The target is the SUI1 domain of Saccharomyces cerevisiae translation machinery-associated protein 22.

Target sequence: VIIKREARTKRKFIVAISGLEVFDIDMKKLAKTFASRFATGCSVSKNAEKKEEVVIQGDVMDEVETYIHSLL

Starting minibinder: GNITIRKDDDDGMTIERRDPNDPDNAVWINVDYDPDEGKGYIDIFPLPGFKISISEIIELLELALQDPELSPHLRRAVRAFIEKLRNQ

Modelled complex:
């Protein structure tokens, strides 16, 4: 599982999560959970390698890591 | 409807549209301007299964332009994105 933090501007970030498919995690349900939990934008998209990733708007790297580790 | 437009700061805004038939389903549109780089950004975050057309995205952006307190650089960025989407 790879979790990346990317800047959009000086103060705006996204967090992207890939590699979840090997753990039978429902990425659509996870995206809805994150959107509700963080009150922010969240989607499931495909990266350049055509692998699904969950993308969350916000500087929430630590929170996402904690939640993902609790699922593994 | 189920549309919320909020100002994140002087350099950013978020439009949220919820599905009136499934309130757990939504799309977010973020428009940001980076004054250090002089660039505007747009990001669209549809939850899985939320269907939105290019014309509907344009309608949401045009609604945001009706806010008289939208900063000049965000207004220019939104207009540029509308024109880009119309030329698709």

Every structure and binding effect described here is predicted by computation, not measured.

## Candidate 1

With p.Phe45Tyr, the binder ranks about the same, so the starting design remains the parent sequence. Phe45, on the binder's fourth strand, rests against target Gly41, Cys42 and Gln57. Tyrosine loses Cys42 but keeps the other two, suggesting that the ring does the work and the hydroxyl adds little.

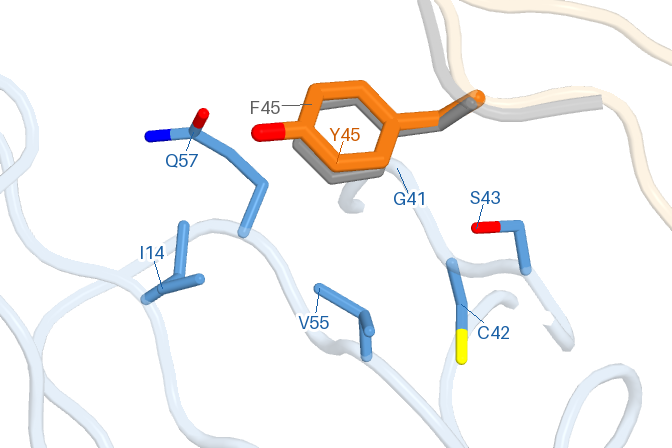
The p.Phe45Tyr site, with the old side chain in gray, the new in orange, and target residues including Gly41, Cys42 and Gln57 in blue. In every panel, a dashed line is a polar contact in that particular model; some don't hold up in repeat predictions, and the text doesn't count them.

## Candidate 2

Together, p.Gly12Asp, p.Asn30Asp and p.Pro46Ile are predicted to strengthen binding slightly, and all are carried forward. The new aspartates, on the second and third strands, both form salt bridges with target Lys12, which loses its pairing with binder Asp8. Position 30 gives up packing against target Gln57, while Ile46, like the proline, only grazes the target. Gathering negative charge around the lysine plausibly helps, though the three effects cannot be separated here.

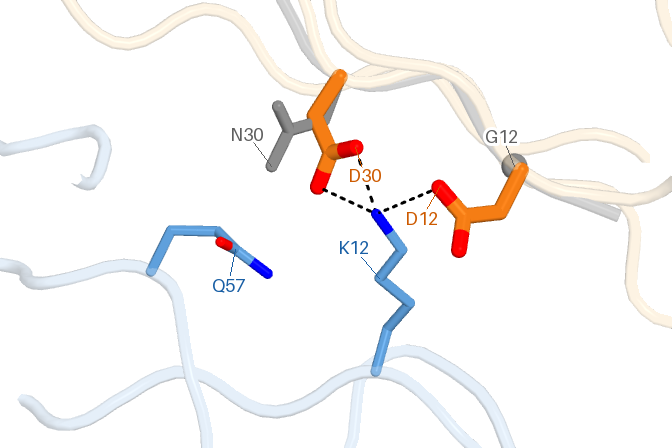
Mutations p.Asn30Asp and p.Gly12Asp beside target Lys12 and Gln57.

## Candidate 3

The combination of p.Asp9Gly, p.Ile46Pro and p.Gly49Asp ranks slightly worse than the parent sequence and is dropped. In the binder's loops, Asp49 gains salt bridges to target Lys28 and Lys32, but positions 9 and 11 lose theirs to target Arg11. Beside the restored proline, Phe45 slips off target Ile14 and Cys42. The losses appear to just outweigh the gains.

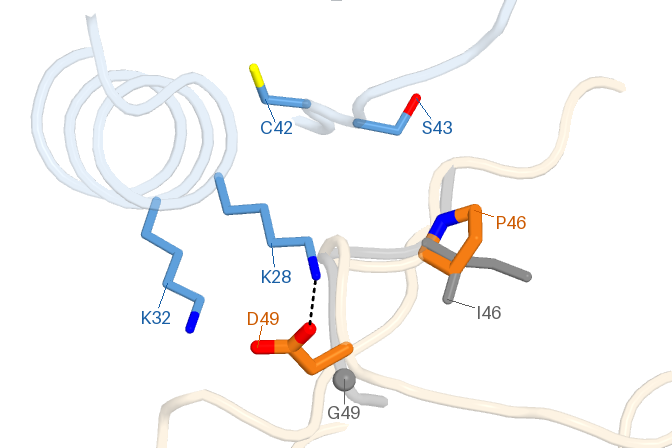
Mutations p.Ile46Pro and p.Gly49Asp with target Lys28, Lys32, Cys42 and Ser43.

## Candidate 4

Pairing p.Asp43Pro with p.Ile46Pro is computed to be highly unfavorable, and neither is kept. The binder can no longer be placed reliably on the target. Its Asp43 had formed a salt bridge with target Arg8. Proline removes that charge and lacks a backbone amide hydrogen, so two of them may also distort the fourth strand.

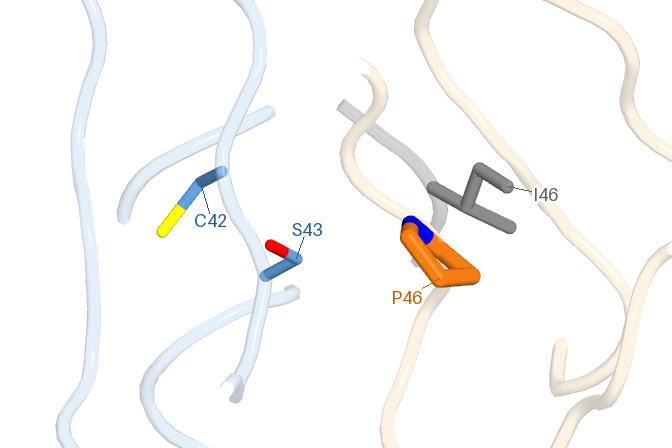
The p.Ile46Pro site near target Cys42 and Ser43.

## Candidate 5

The mutation p.Asn25Asp is predicted to be neutral, leaving the parent sequence unchanged. Neither side chain at this loop position holds a target contact. Binder Asp12 and Asp30 lose their bridges to target Lys12 but pick up target Arg11 and Gln57, respectively, perhaps an even trade.

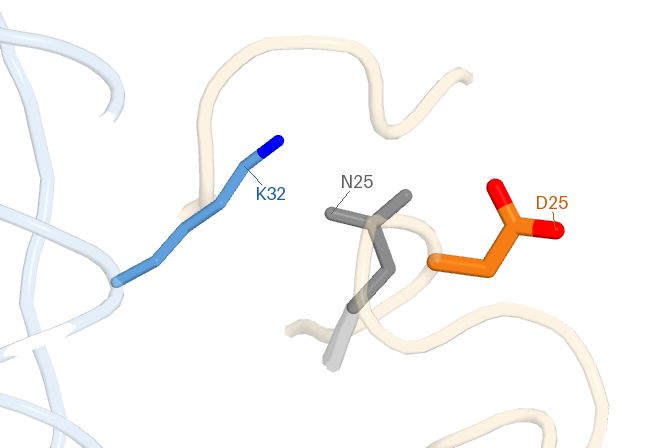
The p.Asn25Asp site with target Lys32.

## Candidate 6

With p.Asn25Asp, p.Trp28Gly and p.Asp30Asn, the modelled interaction gets far weaker, and the set is discarded. No dependable bound arrangement emerges. In the parent sequence, Trp28 on the third strand covers target Ala35, Thr40 and Gly41, and Asp30 pairs with target Lys12. Such small target residues leave room for a broad ring, so losing the indole is a likely cause, although the lost charge may contribute.

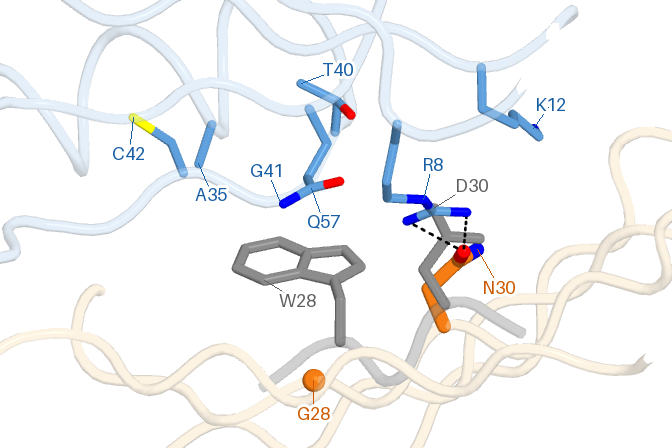
Mutations p.Trp28Gly and p.Asp30Asn with target residues including Lys12, Ala35, Thr40 and Gly41.

## Candidate 7

Introducing p.Ala26Arg is predicted to be beneficial, and it joins the parent sequence. Alanine at this third-strand position makes no lasting contact. Arginine reaches target Ala35, packing against it and hydrogen bonding to its backbone and that of target Thr40, while binder Trp28 gains target Ala39. A long hydrogen-bond donor seems to suit the carbonyls around the end of the target helix.

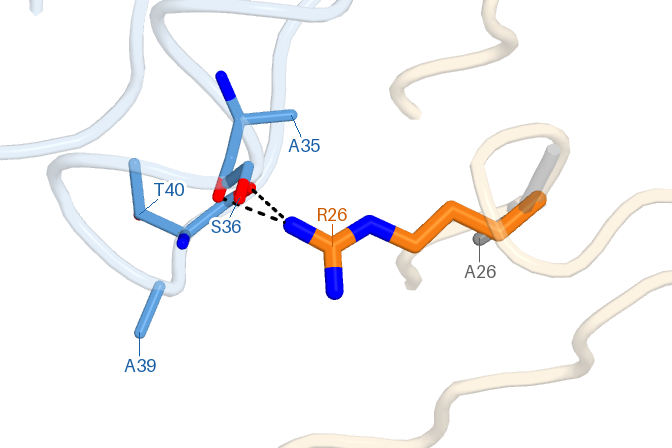
The p.Ala26Arg site with target Ala35, Ser36, Ala39 and Thr40.

## Candidate 8

On its own, p.Gly49Asp ranks better and is retained. The loop glycine had no stable partner, and the aspartate only brushes target Lys28, while binder Arg26 gains target Ala39. Attraction to the lysines of the target helix is a reasonable explanation, although the salt bridges of candidate 3 are absent. In that candidate, the accompanying mutations may have masked a benefit.

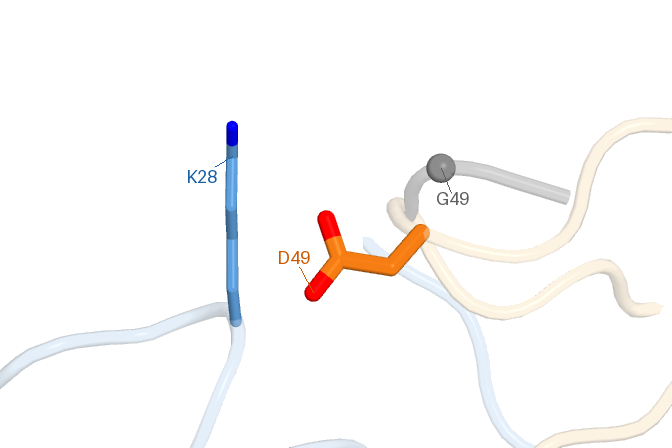
The p.Gly49Asp site near target Lys28.

## Candidate 9

The charge reversals p.Glu59Arg and p.Lys84Glu leave predicted binding essentially unchanged and are not adopted. They sit on the binder's first and second helices, and neither position engages the target before or after. Contacts shift elsewhere, with binder Arg26 losing its hydrogen bond to target Ala35 and binder Asp24 gaining one to target Ser36.

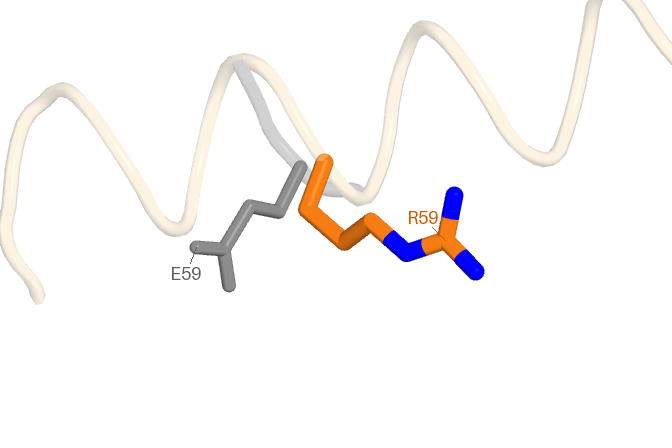
The p.Glu59Arg site, with no target residue close enough to draw.

## Candidate 10

The modelled interaction gets stronger with p.Arg17Leu, p.Val31Gly and p.Asp67Gln, and all three enter the parent sequence. They lie on the second strand, the third strand and a loop, with no sustained target contact in either form. Elsewhere, binder Asp34, Tyr41 and Phe45 gain packing against target Thr9, Arg8 and Ser43, respectively. The sheet may settle differently, but the contacts do not identify which mutation matters.

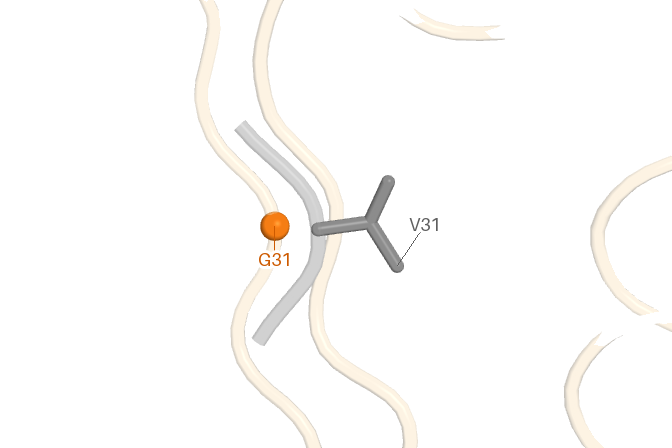
The p.Val31Gly site, with no target residue in drawing range.

## Candidate 11

Combining p.Arg26Ser, p.Trp28Gln and p.Phe45Thr is predicted to be severely deleterious, so the parent sequence stands. The binder's position on the target becomes uncertain. The original side chains covered target Ala35, the stretch from Ala39 to Ser43, Ile14 and Gln57. Smaller polar replacements probably cannot bury that surface, though the blame cannot be divided among them.

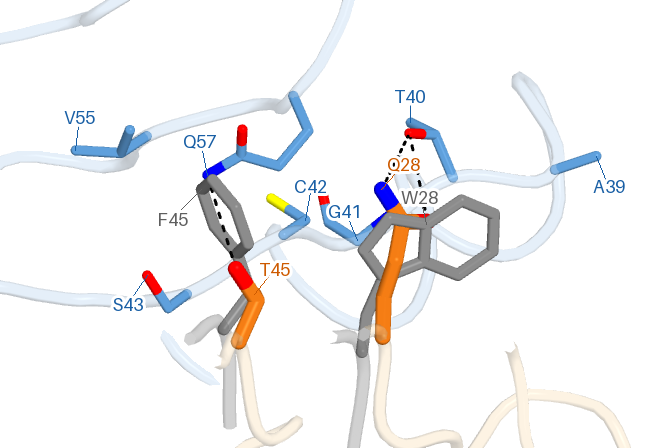
Mutations p.Phe45Thr and p.Trp28Gln with target residues including Ala39, Gly41, Cys42 and Gln57.

## Candidate 12

A binder carrying p.Asp24Thr, p.Asp36Tyr and p.Tyr41Gln ranks worse and is set aside. On the fourth strand, Gln41 keeps the tyrosine's contact with target Arg8 but loses target Thr9. In the loops, Thr24 draws back from target Lys32, and position 36 still only skims target Lys10. Both reduced packing and the removal of two acids near lysines could account for the decline.

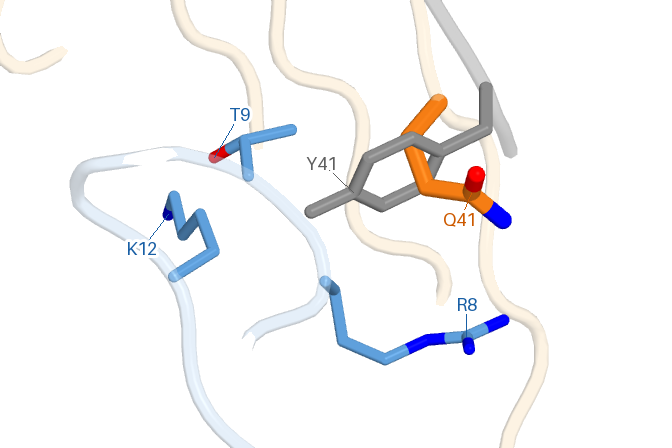
The p.Tyr41Gln site with target Arg8, Thr9 and Lys12.

## Candidate 13

Taken alone, p.Ile46Pro is predicted to weaken binding, so isoleucine stays. Either residue makes only glancing contact with target Cys42 and Ser43, but the neighbors change: Phe45 loses target Ser43, and Leu47 loses target Ala31. Proline may constrain the strand and misalign them. That reading fits candidates 2, 3 and 4, where the version with isoleucine always ranks better.

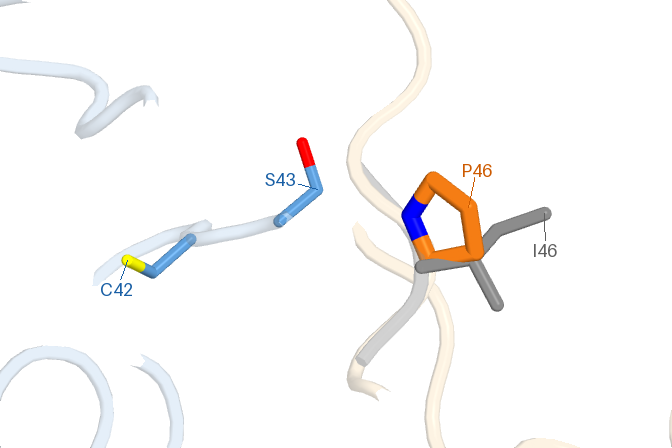
Mutation p.Ile46Pro beside target Cys42 and Ser43.

## Candidate 14

The pair p.Pro72Asp and p.Val78Ile is computed to be slightly favorable and is carried forward. Both positions are in the binder's second helix and engage the target neither before nor after. Binder Phe45 loses its packing against target Ser43, so the contacts do not explain this small gain.

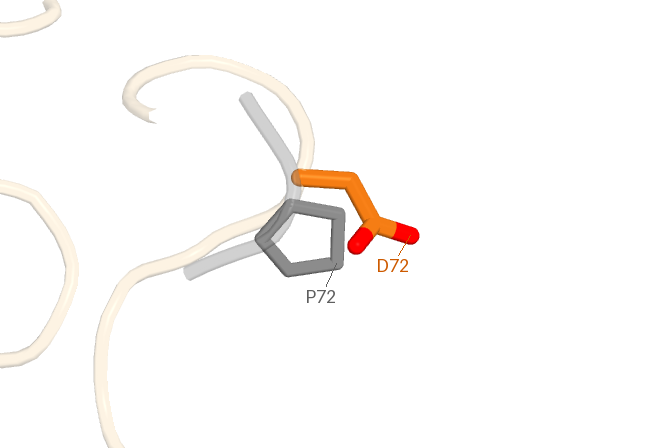
The p.Pro72Asp site, with no target residue near enough to show.

## Candidate 15

With p.Asp12Ala, p.Arg26Ala and p.Phe45Tyr, the design ranks far worse, and none is kept. Ala12 cannot form the salt bridge to target Lys12, and binder Asp9 and Asp11 also let go of target Arg11. Ala26 loses the arginine's light contacts around the end of the target helix, while Tyr45 loses target Ile14 and Val55. Tyrosine is neutral in candidate 1, which casts suspicion on the alanines, though it may fit less well in this background.

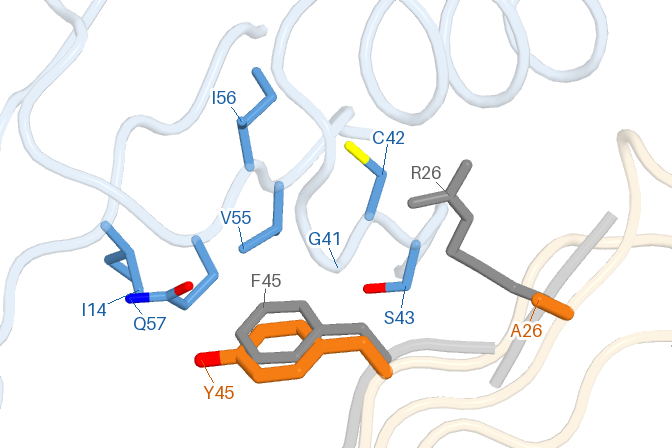
Mutations p.Phe45Tyr and p.Arg26Ala with target residues including Ile14, Cys42, Val55 and Gln57.

## What the predictions favor

The best design is candidate 14, which ranks far better than the start and has a confidently predicted interface.

Final sequence: GNITIRKDDDDDMTIELRDPNDPDNRVWIDGDYDPDEGKGYIDIFILPDFKISISEIIELLELALQQPELSDHLRRAIRAFIEKLRNQ

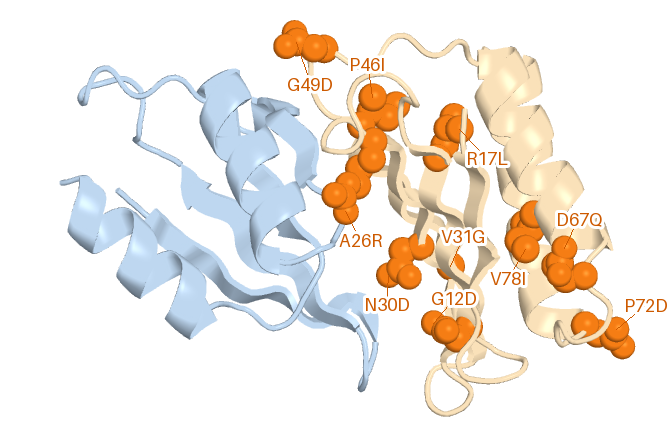
The final complex, with the target in pale blue, the binder in pale orange, and side chains that differ from the start as orange spheres.

The predictions favor large nonpolar side chains over the target's small residues. Binder Trp28 covers target Ala39, Thr40 and Gly41, and binder Phe45 lies against target Ile14, Gly41, Cys42, Val55 and Gln57. The binder's Leu47 and Pro48 extend this patch onto the target helix, though neither is varied. Single mutations support arginine over alanine at binder position 26, isoleucine over proline at 46, and aspartate over glycine at 49.

Around that patch, the modelled interface matches the target's basic residues with acids. Binder Asp12 and Asp30 pair with target Lys12, Asp9 and Asp32 with target Arg11, Asp43 with target Arg8, Asp36 with target Lys10, and Asp22 with target Lys32. Binder Tyr41 adds a ring against target Arg8, Thr9 and Lys12. Placement seems to matter, since an extra acid at binder position 25 brings no gain.

The predictions argue against proline at binder positions 43 and 46, against replacing the aromatics at 28, 41 and 45 with smaller residues, and against removing acids that face the target's lysines and arginines. Most of that evidence comes from combined mutations, so it supports the overall pattern more firmly than any single residue.